# Nanobody changes at the surface of TraW

The nanobody covered a patch of TraW, a conjugative transfer protein from Vibrio coralliirubri, where a helix and nearby loops adjoin several strands. Structures and outcomes here were computed, not measured: each comparison reflects how a structure prediction model judged the interface.

Target sequence: MLVFFDARDARQRRFASEYQNAKPIKWVLTGGSPNQMATLLKARMYFAQQGFLTEKLNITHVPAIAYQEGTRWRIDEVNVSGLLPLAREP

Starting nanobody: QVQLVESGGGLVQAGGSLRLSCAASGRSISRYIMAWFRQAPGKEREFVAAVGRSGFTLYADSVKGRFTISRDNAKNTVFLQMNSLKPEDTAVYYCAAGEVVPSLRPEEDYDYWGQGTQVTVSS

Predicted complex (target, then binder):
């Protein structure tokens, strides 16, 4: 499962930090610092290089959850507009 | 273990509004991603909306702009505000909760379910 988000957006970081999962997640950044997010999420960060992967999957808004449903991919674009920004914590 | 009880269903004319409530007991919903599903007669249960612990939301395309999911952790309750109702919205509506929800839409990702409340939209 792939989760795409922009780490420059505090609401998207809040979503990512709270989205716990029993299944393996590949975290794909569309922007922001991979090192800071790798520390926060305790996971490896991947980049959507030059938007190629997001364009190929037709992802128009982030955060987005991409997963296999049967023989095809489903893309769920999550609304974070009502979230409180993630507070910086030591 | 959390128990979920839906209420607020009923008969309404097309274009009308209803507000569904899902009262939780046993545990605080603050631990859960909460969702609404619905099942029309002869159809499979389908995703309607989800709200995360922090307040992120996802809607089915068929209800975007008409339905609003919200949660009130202090009242241990989840709501579904349904506006501009259509006959196609007629279904039994189920409240669901999951602590770990890998994908928001699949019903198998939710651990706890209510018994459902009937919504009937007449033309």
């Amino acid at each position: 499962m792939l989760v795409f988000f922009d780490a420059r957006d505090a609401r998207q970081r809040r979503f990512a930090s709270e989205y716990q999962n029993a299944k393996p997640i590949k975290w794909v950044l569309t922007g922001g610092s991979p090192n800071q997010m790798a520390t926060l999420l305790k996971a490896r960060m991947y980049f959507a290089q030059q938007g190629f992967l997001t364009e190929k999957l037709n992802i128009t808004h982030v955060p987005a959850i991409a997963y296999q449903e049967g023989t095809r991919w489903r893309i769920d674009e999550v609304n974070v507009s009502g979230l409180l920004p993630l507070a910086r914590e030591p | 273990q959390v128990q979920l009880v839906e209420s607020g269903g009923g008969l309404v004319q097309a274009g009308g509004s209803l507000r569904l409530s899902c009262a939780a007991s046993g545990r605080s919903i603050s631990r859960y991603i909460m969702a609404w599903f619905r099942q029309a007669p002869g159809k499979e249960r389908e995703f309607v909306a989800a709200v995360g612990r922090s307040g992120f939301t996802l809607y089915a395309d068929s209800v975007k702009g008409r339905f609003t999911i919200s949660r009130d952790n202090a009242k241990n309750t989840v709501f579904l505000q349904m506006n501009s109702l259509k006959p196609e919205d007629t279904a039994v509506y189920y409240c669901a909760a999951g602590e770990v929800v890998p994908s928001l839409r699949p019903e198998e990702d939710y651990d706890y379910w209510g018994q459902g409340t009937q919504v009937t939209v007449s033309s």

Numbering is sequential along each chain, with no antibody scheme. Target residues are marked "TraW", and all others belong to the nanobody. Each mutant was built on and compared with the parent, the best design so far, which was replaced only where stated.

## Mutant 1

S54T/L58Q/P102A/S103G ranked far worse. In CDR2, S54 had hydrogen-bonded to TraW E18 and L58 had rested on TraW D76. In CDR3, P102 had lain against TraW N21 and K23, and S103 against TraW Y67. Trimming both CDR3 side chains may have loosened that loop, but the mutant had no reliable placement to examine.

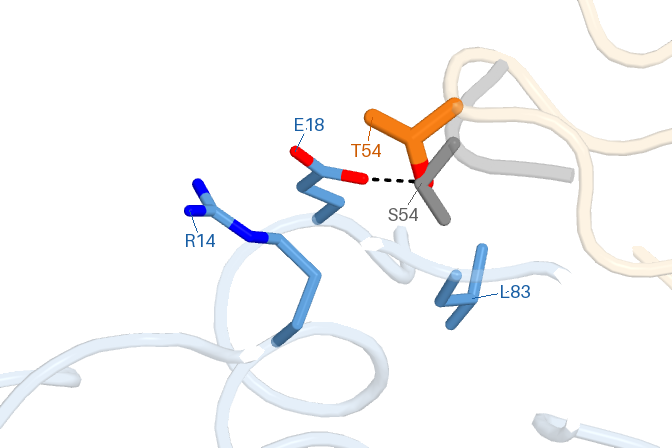
S54T beside TraW R14, E18 and L83, with the old side chain gray, the new one orange and target residues blue. Throughout, dashed lines are the polar contacts of just the one model drawn; the text goes by what most predictions agree on, which may be fewer bonds.

## Mutant 2

S54G/D109E left the ranking about level and was not kept. Glycine gave up serine's hydrogen bonds and only grazed TraW E18, G82 and L83, while F56 gained contact with TraW Y19. Position 109 in CDR3 made no lasting contact with either side chain. The serine therefore seemed dispensable.

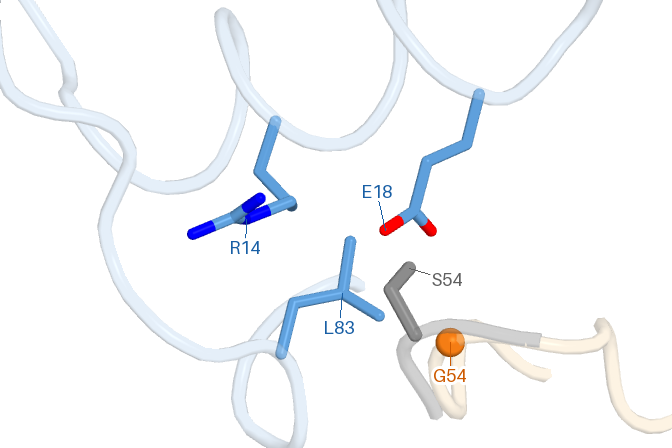
S54G near TraW R14, E18 and L83.

## Mutant 3

With S54G/S103Y the modelled interface improved, giving a new parent. G54 kept a backbone hydrogen bond to TraW E18. Where serine had touched only TraW Y67, the broad ring of Y103 also reached TraW M1. Since S54G had appeared in a neutral mutant, tyrosine was the likelier source of the gain, though it was not tested alone.

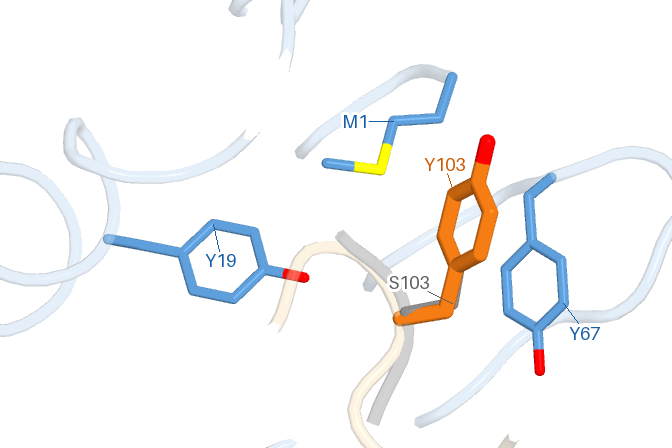
S103Y with TraW M1, Y19 and Y67.

## Mutant 4

Predicted affinity fell sharply for V101W/P102E/Y103H. The backbones of V101 and P102 had both bonded to TraW Y19, and Y103 had covered TraW M1 and Y67. Added bulk, a negative charge and a smaller ring could each have disturbed this stretch of CDR3, and the model found no convincing arrangement.

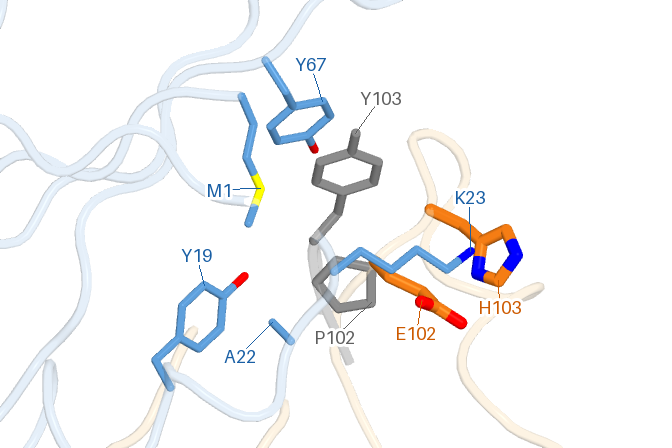
Y103H and P102E overlaid on the parent's pose, near TraW M1, Y19, K23 and Y67.

## Mutant 5

F56Y/R105V/P106R/D109S ranked higher and became the parent. Y56 kept the hydrophobic contacts with TraW F15, V78 and L83 but lost TraW Y19. Valine at 105 gave up a salt bridge to TraW D76, yet still touched TraW R74 without placing a like charge beside it. R106 brushed TraW Y67, Q68 and E69, where proline had made no stable contact, and S109 remained off the interface. No single change could be credited.

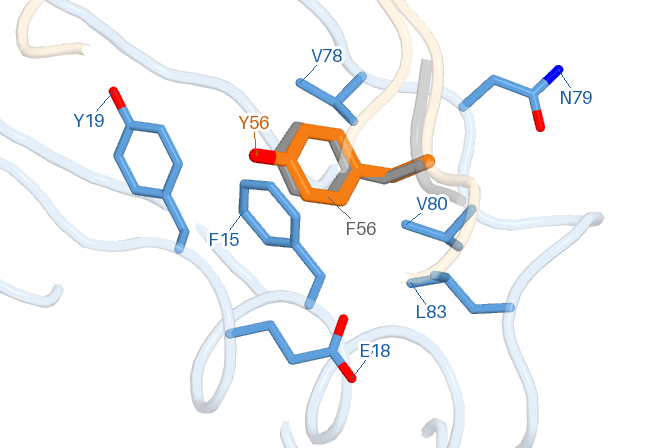
F56Y among TraW F15, Y19, V78 and L83.

## Mutant 6

Y56F/P102R ranked better and was carried forward. The ring at 56 met the same three residues as before. R102 kept proline's backbone bond to TraW Y19 and lost the one to TraW N21, but lay against TraW M1 and P24 and bonded to the backbone of TraW A22, K23 and P24. Arginine's several hydrogen-bond donors suit exposed loop carbonyls, which plausibly explained the gain.

Nearby, I33 and V101 gained contacts with TraW Y19 and L104 with TraW I65, while Y103 lost one with TraW K23.

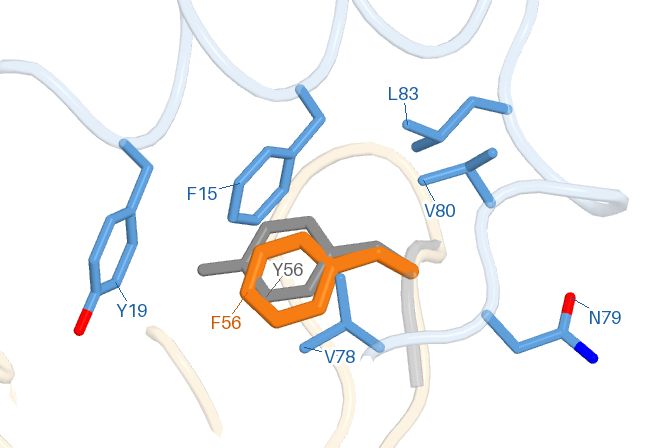
Y56F among TraW F15, V78 and L83.

## Mutant 7

The modelled interface deteriorated severely with F56W/L58V/V101A/L104F. F56 had filled the patch around TraW F15, and L104 had sat against TraW Y19 and I65. Both grew, while L58, on TraW D76, and V101, bonded to TraW Y19, shrank. A poorer shape match was possible, but the placement was too uncertain to tell.

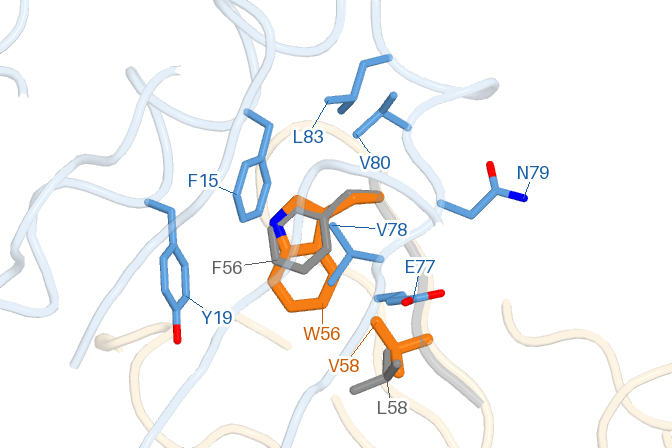
F56W and L58V overlaid on the parent's pose, near TraW F15, E77, V78 and L83.

## Mutant 8

Predicted affinity rose with F56Y/T57I/V105R, which became the parent. R105 restored the salt bridge to TraW D76, despite the neighbouring positive charge of TraW R74. I57 kept threonine's main-chain bond to TraW N79, and its branched shape suits such strand-like pairing. Y56 matched phenylalanine's contacts.

R102 added packing against TraW A22, whereas the I33, V101 and L104 contacts gained in mutant 6 receded. Positions 56 and 105 had now each changed in both directions within improved mutants, so neither showed a clear preference.

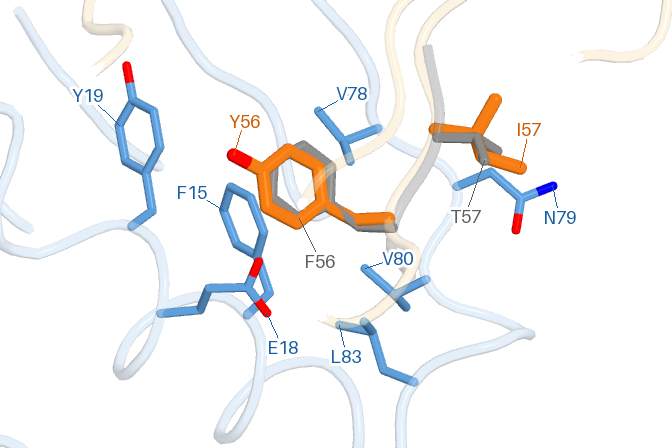
F56Y and T57I with TraW F15, V78, N79 and L83.

## Mutant 9

V100S/R102F/L104W/R105N ranked far lower, with no dependable pose. Phenylalanine could not supply R102's side-chain bonds to the TraW loop, nor asparagine R105's salt bridge. V100 had only skimmed TraW N21 and A22, and L104 TraW I65 and V78, though tryptophan may have needed more room.

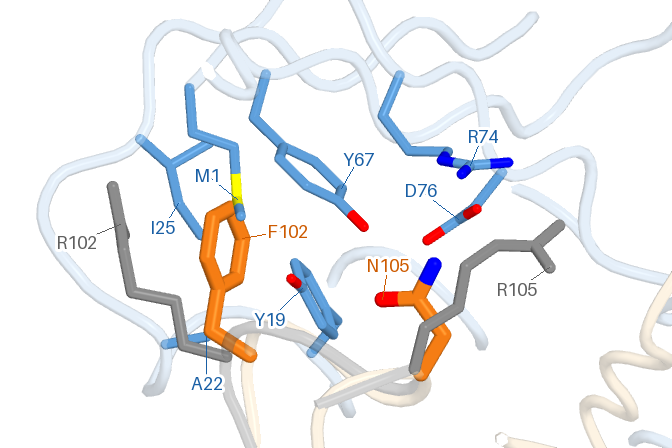
R102F and R105N overlaid on the parent's pose, near TraW M1, A22, R74 and D76.

## Mutant 10

G52N/L104D brought a steep fall in predicted affinity, and the model could not place the nanobody with confidence. G52 had lightly touched TraW E18, perhaps with little space for a side chain. Aspartate at 104 would have faced the nonpolar TraW I65 and V78, a costly setting for a charge.

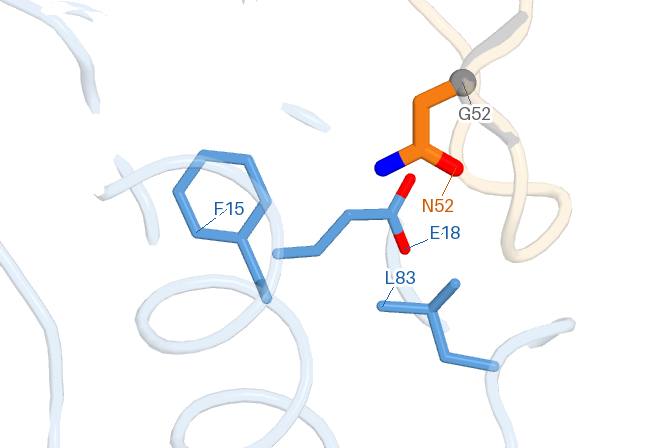
G52N overlaid on the parent's pose, near TraW F15, E18 and L83.

## Mutant 11

R53Y/R105L/R106K ranked much worse and gave no trustworthy complex. R53 had made only slight contact with TraW E18, as had R106 around TraW E69. Leucine removed the salt bridge to TraW D76, but earlier parents had managed with valine there, so that loss alone was an incomplete explanation.

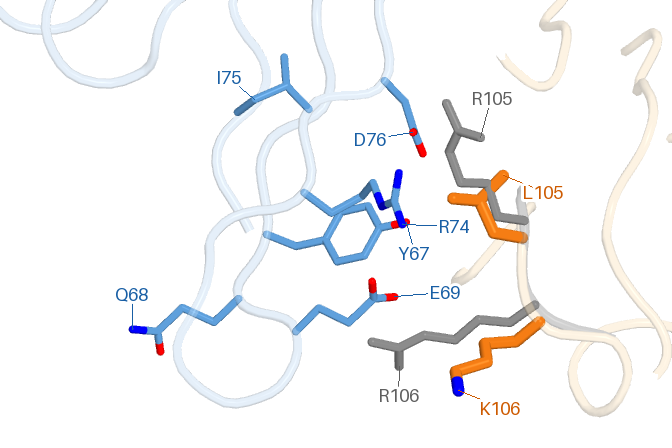
R105L and R106K overlaid on the parent's pose, near TraW Y67, E69, R74 and D76.

## Mutant 12

With G54R/I57L/R105D, the modelled interface deteriorated greatly and the pose became uncertain. Aspartate at 105 would have put a negative charge beside TraW D76, the former salt-bridge partner. Arginine at 54 and leucine at 57 may also have disturbed CDR2's backbone bonds to TraW E18 and N79.

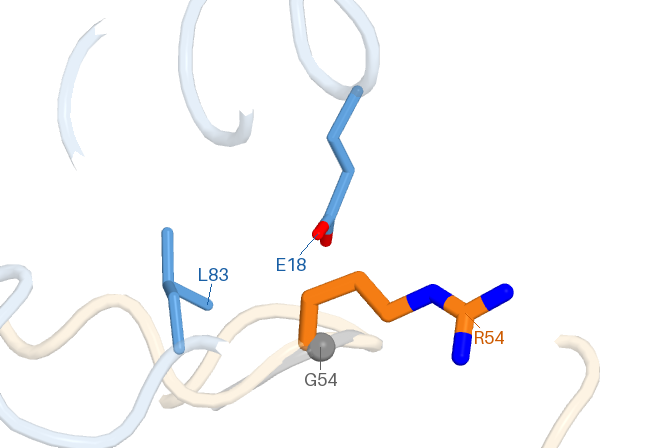
G54R overlaid on the parent's pose, near TraW E18 and L83.

## Mutant 13

G55S/Y103K/L104F/R106H ranked lower. K103 retained TraW Y67 but lost TraW M1, and R102 no longer packed against TraW P24. These losses apparently outweighed F104's fuller contact with TraW Y19 and I65 and a new hydrogen bond from H106 to TraW E69. Like glycine, S55 stayed at the fringe near TraW L83.

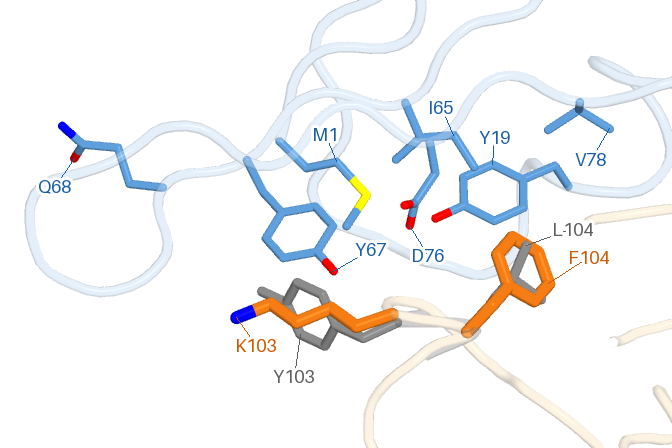
Y103K and L104F with TraW M1, Y19, I65 and Y67.

## Mutant 14

Predicted affinity dropped heavily for G54Y/I57T/L58R, and no clear pose emerged. Threonine at 57 had already supported the bond to TraW N79, so suspicion fell on the other changes. Tyrosine may have crowded TraW E18, and arginine may have fitted leucine's place poorly despite the negative charge of TraW D76.

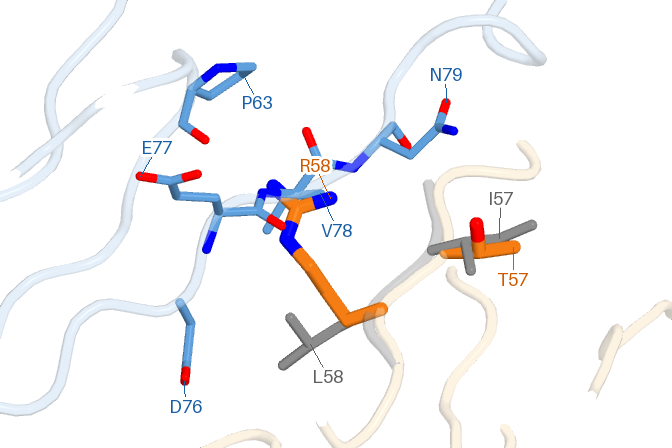
L58R and I57T overlaid on the parent's pose, near TraW D76, V78 and N79.

## Mutant 15

Y56R/L58F/R102H/L104Q ranked far below the parent, without a credible placement. Arginine brought a charge to the hydrophobic patch at TraW F15, V78 and L83, and histidine was probably too short to reproduce R102's loop bonds. The leucines near TraW D76 and I65 were replaced too, leaving the cause unresolved.

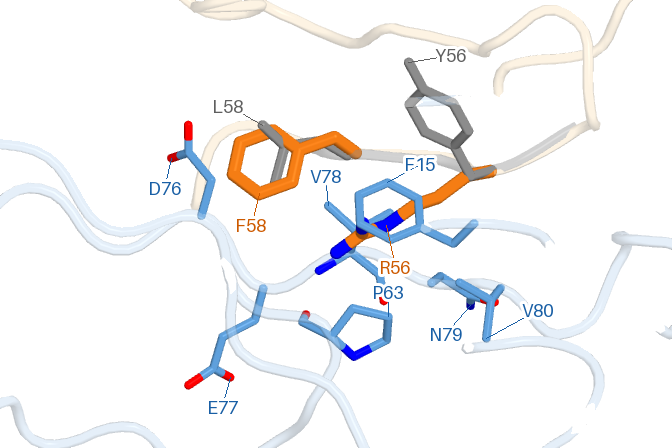
Y56R and L58F overlaid on the parent's pose, near TraW F15, D76 and V78.

## Mutant 16

G52Y/L58K caused a large deterioration of the modelled interface. Lysine might have paired with TraW D76, where leucine had packed, but no reliable pose formed to show this. As in mutant 10, a side chain at 52 may have lacked room near TraW E18.

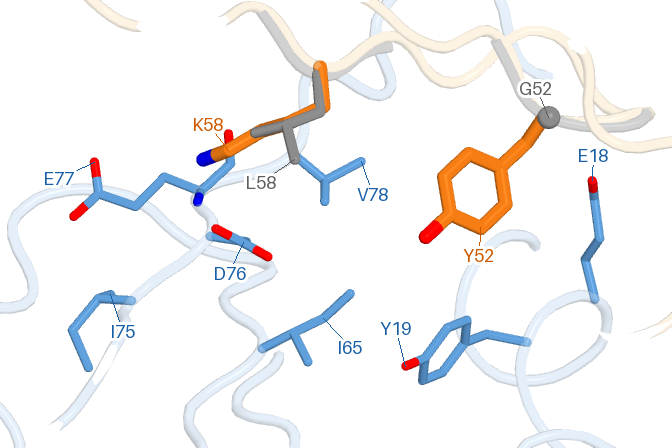
G52Y and L58K overlaid on the parent's pose, near TraW E18, Y19, D76 and V78.

## Mutant 17

G54F/G55K/Y103G ranked far worse. F54 exchanged the backbone bond to TraW E18 for packing against TraW R14 and E18, while K55 remained peripheral. G103 lost TraW Y67 and kept only faint contacts. R102 also lost TraW M1 and its bonds to TraW Y19 and A22, suggesting that the tyrosine had helped hold its neighbour in place.

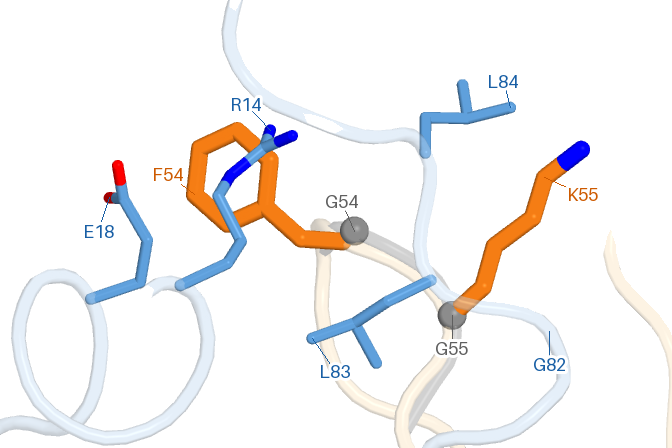
G54F and G55K with TraW R14, E18, G82 and L83.

## Resulting design

Mutant 8 was the best overall and ranked far above the start, with a confidently predicted interface. It carried S54G/F56Y/T57I/P102R/S103Y/P106R/D109S.

Final sequence: QVQLVESGGGLVQAGGSLRLSCAASGRSISRYIMAWFRQAPGKEREFVAAVGRGGYILYADSVKGRFTISRDNAKNTVFLQMNSLKPEDTAVYYCAAGEVVRYLRREESYDYWGQGTQVTVSS

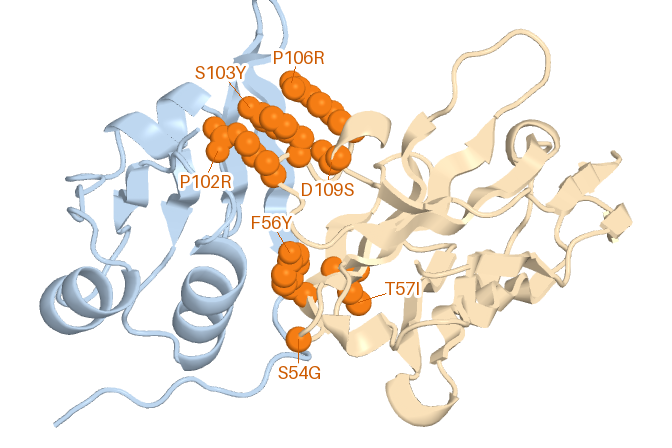
The whole final complex, with TraW pale blue, the nanobody pale orange and side chains that differ from the start as orange spheres.

## What TraW wants from a binder

In CDR2, the predictions favored phenylalanine or tyrosine at 56 against TraW F15, V78 and L83. They also favored a small residue at 54 bonding to TraW E18, isoleucine or threonine at 57 pairing with TraW N79, and leucine at 58 on TraW D76.

In CDR3, they favored arginine at 102 bonding to the backbone of TraW A22 to P24, and tyrosine at 103 spanning TraW M1 and Y67. Arginine at 105 formed a salt bridge with TraW D76, although valine was also tolerated.

The changes to avoid were any side chain at 52, bulk at 54, charge at 56 or 104, and replacement of L58, R102 or Y103. Each was tested only alongside other changes, so these cautions remain inferences from predicted rankings.